Swaps in a minibinder against a bacterial ribonuclease domain-containing protein

The target, a ribonuclease domain-containing protein: MTVAHWLRSRRWSVWLVALLSAVVMGCSAPSSPASSSTPTSSRATISATARPSDGLPTIREDQLPSEAQHTLNLIDAGGPFPFRRDGIVYHNNSGALPHHEDGWYREYTVVTPGVSGRGPRRIVCGSDAACFWTADHYSTFRRIVR

The starting minibinder: SESEEEFLKRVEEEVEKAEKLKKEIEDFFKEIFKEKGRSEKELEEFLKKNEKEIEEFLLRMALKRLEGGVTEEEVDKELDEFMARLDNREFNQ

The two are predicted to dock like this:
Amino acid sequence: MTVAHWLRSRRWSVWLVALLSAVVMGCSAPSSPASSSTPTSSRATISATARPSDGLPTIREDQLPSEAQHTLNLIDAGGPFPFRRDGIVYHNNSGALPHHEDGWYREYTVVTPGVSGRGPRRIVCGSDAACFWTADHYSTFRRIVR
Amino acid sequence: SESEEEFLKRVEEEVEKAEKLKKEIEDFFKEIFKEKGRSEKELEEFLKKNEKEIEEFLLRMALKRLEGGVTEEEVDKELDEFMARLDNREFNQ
Repeated sequence: MTVAHWLRSRRWSVWLVALLSAVVMGCSAPSSPASSSTPTSSRATISATARPSDGLPTIREDQLPSEAQHTLNLIDAGGPFPFRRDGIVYHNNSGALPHHEDGWYREYTVVTPGVSGRGPRRIVCGSDAACFWTADHYSTFRRIVR
Repeated sequence: SESEEEFLKRVEEEVEKAEKLKKEIEDFFKEIFKEKGRSEKELEEFLKKNEKEIEEFLLRMALKRLEGGVTEEEVDKELDEFMARLDNREFNQ
């Protein structure tokens, strides 16, 4: 560990303390965000019966990491889940999964051993019980074959 | 009102939380780069390139917590969105 590395790390922490102290001691003024009206139009353009594994590679459940298999068991049992954001809607904005109405997909964290926080591993399940595996935070998916 | 000692203790707690969030961000991208077959040198270059933006995010979360304007659920959501933005910028261009 070099002295320059140590000094930079220490300075960042001291800098954070100084900045936090200065900002909080300032008066907070009410700010009104002027939100420009945005037309919001969400429309499901895809049928609710997407064909399984069309165009997506597959992975057998027994080929998943053991942590992903554990998450599947929790999903089947309806929880409890270890993270506050487990079970939230996955919106599929990239279109990486078959198109369905908003709210069709729910996402769940798969623990990565030795990683702080949730890491990038997920299982996403649709309302038809089809589930998809990603190790790269929704960039690529494989359909899980149970 | 709140004593100076009580205030400094709250600030120290928020610095500790910010350091934990920084590690979560770093570990997240370590796994992403590993999954994509990228080297540790490439990861170090990515983290250095985005260091200022990461620090600004951490400061923003700490300020929101100190002001009482954010729940832990909201912080989790903001963290997910921040990591997704950096990930998409690096790998989807």

Every structure and binding outcome here was computed, and none was measured by experiment.

1. F28→H was likely a large setback relative to the starting design, the initial template. In the binder's first helix, F28 had rested against target loop residues G119, P120 and H137, whereas the candidate could not be placed reliably. Histidine's smaller, more polar ring probably made a poorer cover for this patch.

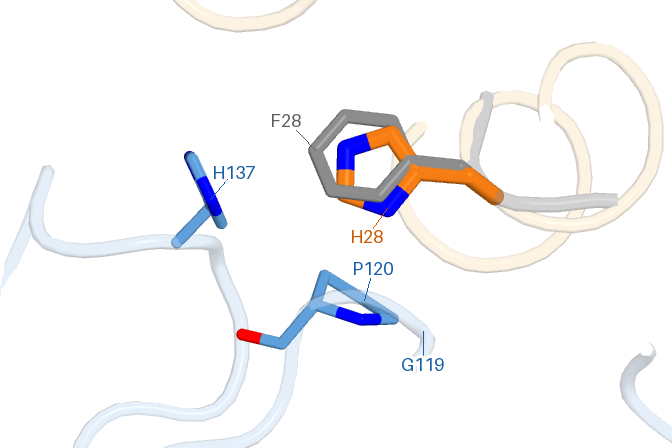
F28→H overlaid on the template's pose near target G119, P120 and H137, with the old side chain gray, the new one orange and target residues blue. Dashes in these pictures mark polar contacts in a single prediction; the text counts only contacts that most of the models share.

2. All told, the E67→Q candidate was predicted to bind much as the template did. E67, in the second helix, had no lasting partner, and Q67 only grazed target C27 and P30. The binder shifted and traded contacts along the target's helix, but the charge at this peripheral site seemed to matter little. The template stayed.

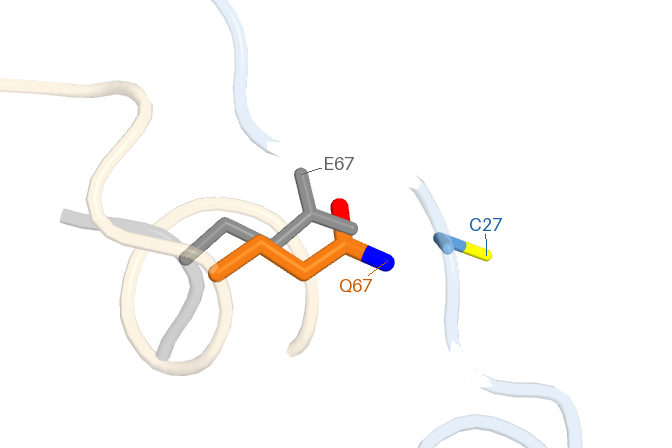
E67→Q beside target C27.

3. As far as predicted binding went, D76→N with A84→V was severely detrimental. In the third helix, D76 had formed a salt bridge with target R84 and leaned on R85, while binder A84 merely brushed target H137. No dependable pose emerged. Neutralizing an acid beside arginines was a plausible cause, although the bulkier valine could have contributed.

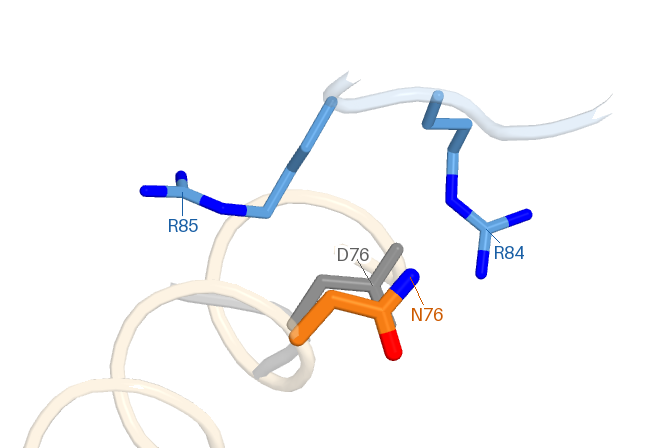
D76→N on the template's pose, with target R84 and R85.

4. K22→R with E24→M was likely a major step back. In the first helix, K22 had lain against target W12, and E24 against target S116 and G117. The candidate's placement was uncertain, and the contacts did not reveal whether the larger basic group or the loss of the acid was responsible.

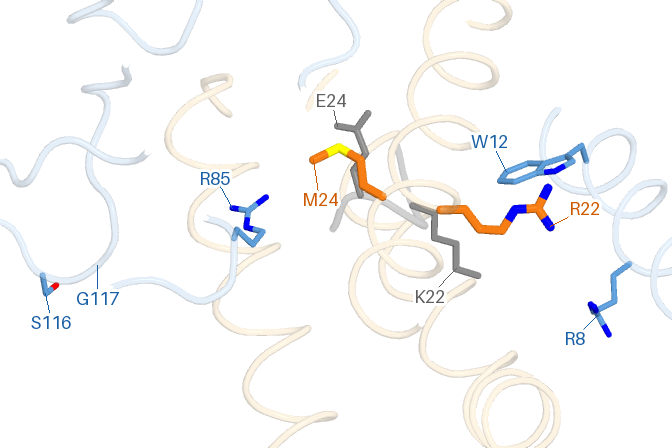
K22→R and E24→M, with target W12, S116 and G117.

5. Overall, the candidate bearing L8→S and D80→W was predicted to bind far more weakly. Binder L8 had scarcely reached target S21, but D80, in the third helix, had formed salt bridges with target R85 and R118. No trustworthy pose remained. Tryptophan put uncharged bulk among arginines, the likelier problem, though serine may also have loosened the first helix.

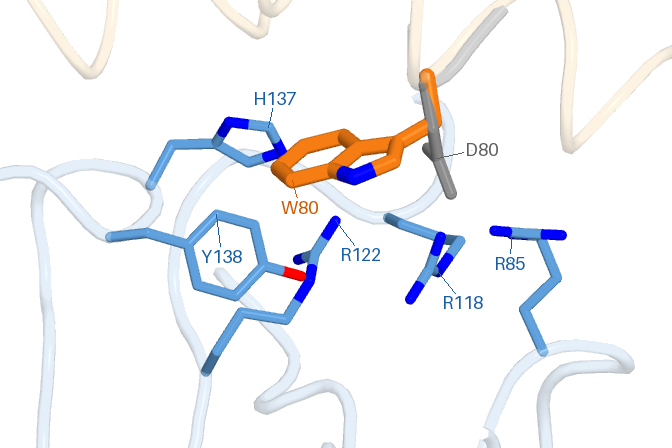
D80→W on the template's pose, among target R85, R118 and R122.

6. For predicted binding, D80→E was strongly detrimental. It kept the charge that had paired with target R85 and R118, yet the complex could not be modelled with confidence. Glutamate is one methylene longer, so the site apparently demanded aspartate's short reach as well.

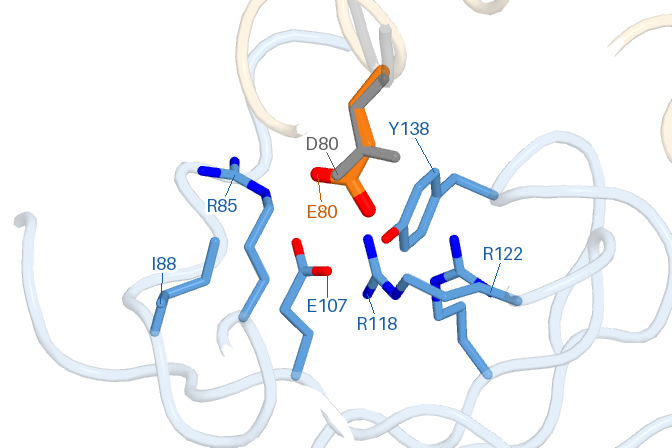
D80→E on the template's pose, near target R85, R118 and R122.

7. D27→E with D76→E was likely a serious setback. Binder D27 had hydrogen-bonded to target S116, including its backbone, and D76 had paired with target R84. The candidate yielded no reliable pose. Lengthening either acid might have carried it past its partner, but the effects could not be separated.

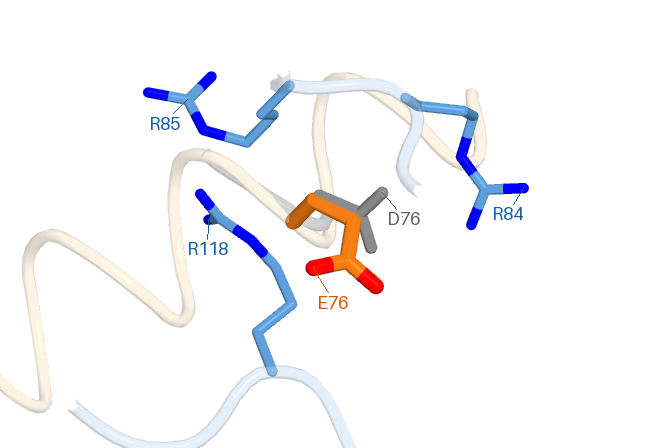
D76→E on the template's pose, beside target R84, R85 and R118.

8. Taken as a whole, the E31→D candidate was expected to bind far more weakly. E31, in the first helix, had nestled against target T112, V115 and P120 without a salt bridge. The shorter acid left no credible pose, perhaps because it offered less hydrocarbon stem for packing.

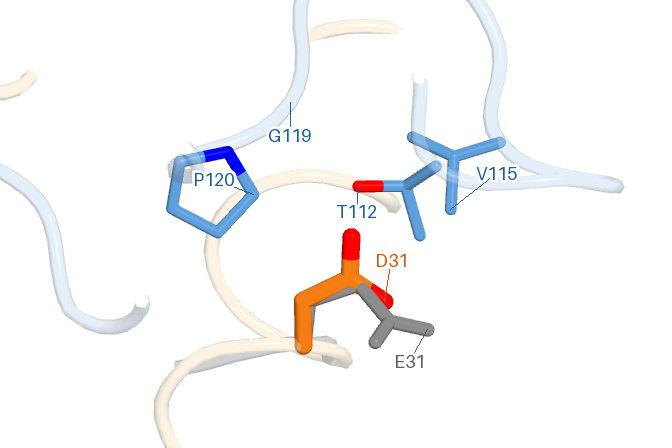
E31→D on the template's pose, with target T112, V115 and P120.

9. In terms of modelled binding, E31→R was highly detrimental. Arginine had ample length to reach target T112, V115 and P120, but it added bulk and positive charge beside an arginine-rich loop, and its pose was unresolved. Together with candidate 8, this suggested a need for glutamate's size and possibly its charge.

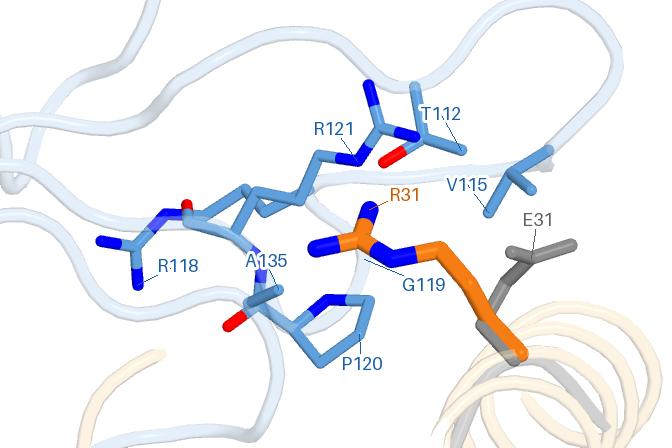
E31→R on the template's pose, near target T112, V115, R118, P120 and R121.

10. V15→M was likely a wash. Binder V15 had packed against L16 and V17 in the target's helix, whereas M15 met W12 in a shifted pose. Binder V11 and A18 found new contacts, but E19 lost its hydrogen bond to target S13, and K22 approached the like-charged target R11. Gains and losses seemed to cancel, and the template was retained.

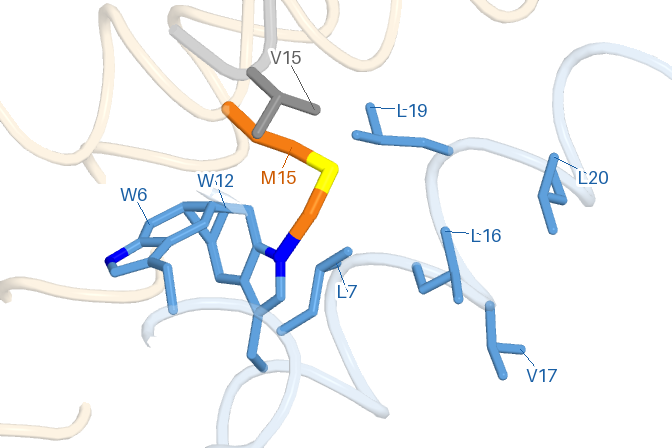
V15→M, with target W12, L16 and V17.

11. On balance, the candidate with F7→N and I32→W was predicted to bind much more weakly. In the first helix, F7 had covered target V24 and M25, and I32 had sat against target P120 and D136. No convincing pose survived. Either a polar amide on a greasy surface or a large ring in a confined site could have explained this.

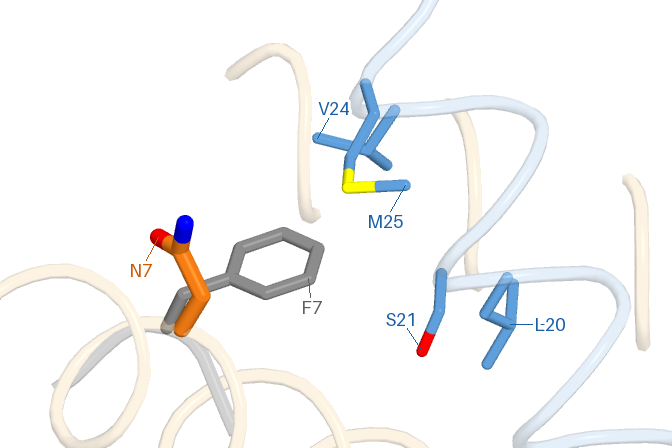
F7→N on the template's pose, facing target V24 and M25.

12. Where predicted binding was concerned, I32→Y with E51→D was sharply detrimental, and the candidate's position could not be established. Binder E51 had made no persistent contact, so suspicion fell on crowding by tyrosine at target P120 and D136. Neither aromatic residue at position 32, however, was tested alone.

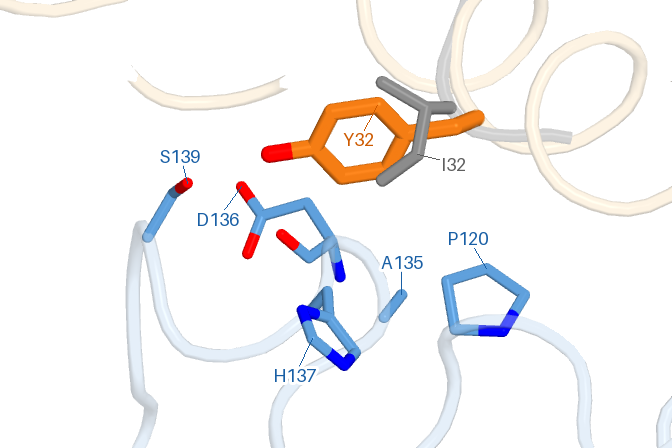
I32→Y on the template's pose, near target P120, D136 and H137.

13. A62→M with E73→D was likely an improvement, and the pair entered the template. In the second helix, A62 had touched target L20, while M62 reached L16. In the third, E73 had skimmed target R84, and D73 skimmed R85 too. As the pose shifted, binder E72 met target R84 and D80 gained a salt bridge to target R122, though binder L59 left target L19. Methionine plausibly suited the leucine-rich surface, but neither swap could claim the credit alone.

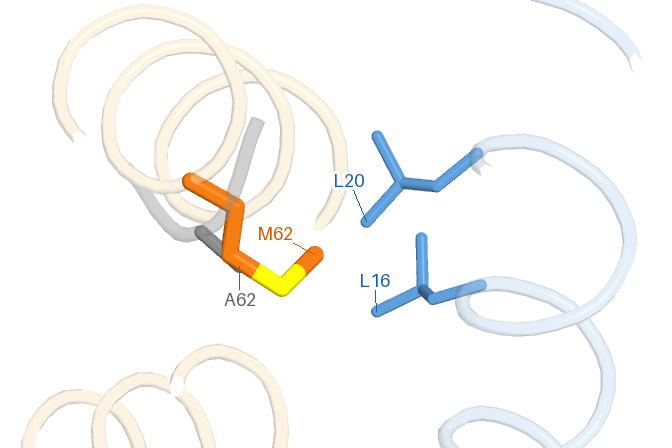
A62→M against target L16 and L20.

14. All told, the I32→M candidate was predicted to bind more strongly, and it became the template. M32 kept isoleucine's partners, target P120 and D136, while binder D80 lost its bridge to target R122. These contacts did not explain the gain. A flexible, unbranched chain may simply have fitted better than isoleucine or the aromatic rings.

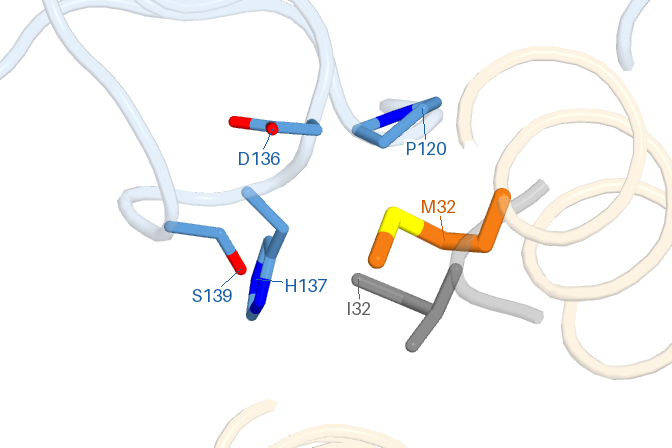
I32→M beside target P120 and D136.

15. As for predicted binding, V15→F was neutral and was not kept. Binder V15 by then lacked a consistent partner, and F15 reached target W6, L7, W12 and L20. The pose moved, however, and binder M62 lost target L16 as L59 found target W15. As with methionine here, extra bulk seemed to rearrange the packing without improving it.

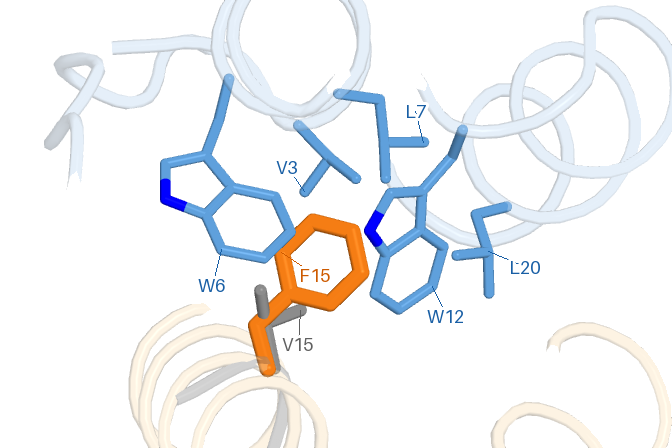
V15→F among target W6, L7, W12 and L20, with the template overlaid on the new pose.

16. D87→Q was likely a step forward, and it joined the template. In the third helix, D87 had only just reached target H137. Q87 lay against that residue and hydrogen-bonded to H137, S139 and the backbone of D136 and H137. In the adjusted pose, binder D80 exchanged its bridge to target R85 for one to R122 and bonded to H137. A longer, neutral amide, able to donate as well as accept hydrogen bonds, probably suited a loop carrying its own aspartate.

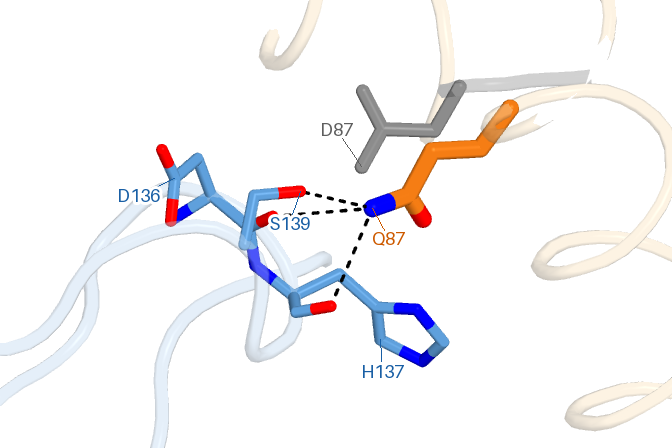
D87→Q, with target D136, H137 and S139.

17. In sum, the V11→I candidate was expected to bind about as well as the template, which stood. Binder V11 had touched target V17 and L20, and after a shift I11 retained only L20. The extra carbon preserved the nonpolar character with no apparent benefit.

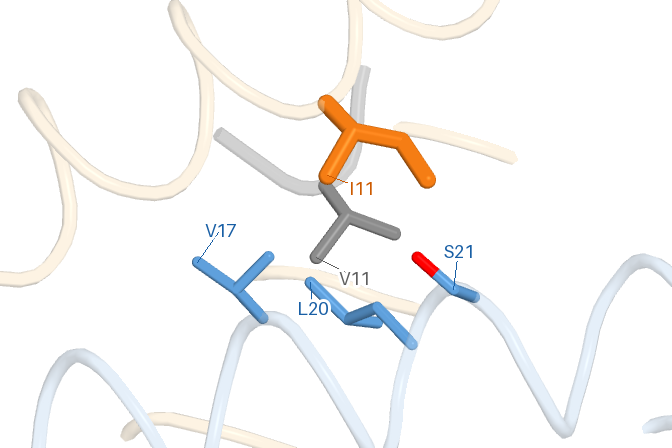
V11→I near target V17, L20 and S21.

18. With respect to predicted binding, L58→R with E72→L was neutral, and neither swap was adopted. Binder L58 had packed on target W12, but R58 found no stable partner. L72 settled against target R84, which E72 had only grazed. The binder moved, parting A18 and E55 from target W12 and E19 from target S13. Either the new packing compensated or those contacts contributed little.

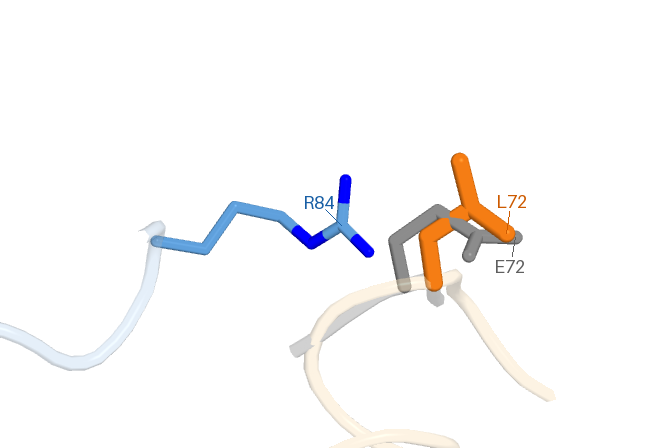
E72→L beside target R84, with the template overlaid on the new pose.

The best design was candidate 16, carrying I32→M, A62→M, E73→D and D87→Q. It was predicted to bind far better than the starting design, with a confidently modelled interface in which binder D73 formed a salt bridge to target R85.

Its sequence: SESEEEFLKRVEEEVEKAEKLKKEIEDFFKEMFKEKGRSEKELEEFLKKNEKEIEEFLLRMMLKRLEGGVTEDEVDKELDEFMARLQNREFNQ

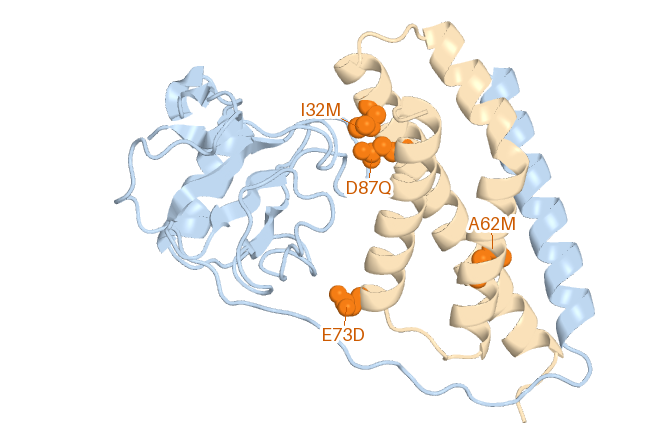
The final complex, with the target pale blue, the binder pale orange and the swapped side chains as orange spheres.

Against the target's loops, the predictions favored closely fitted binder side chains: phenylalanine at 28, glutamate at 31 and flexible methionine at 32 around target P120, and glutamine at 87 to hydrogen-bond with target D136, H137 and S139. They favored aspartate at 80 among the target's arginines and, on evidence from paired swaps only, aspartates at 73 and 76 there and at 27 beside target S116.

Along the target's helix, the favored design presented nonpolar F7, V11, L59, M62, L63 and L66 to target L16, V17, L20 and V24. This face appeared more forgiving, although larger residues at binder positions 11 and 15 brought no predicted gain. The models argued against histidine at 28, aspartate or arginine at 31 and glutamate at 80, and less directly against bulky aromatics at 32 or 80 and asparagine at 7 or 76. At the loops, keeping an acid's charge did not make up for changing its length.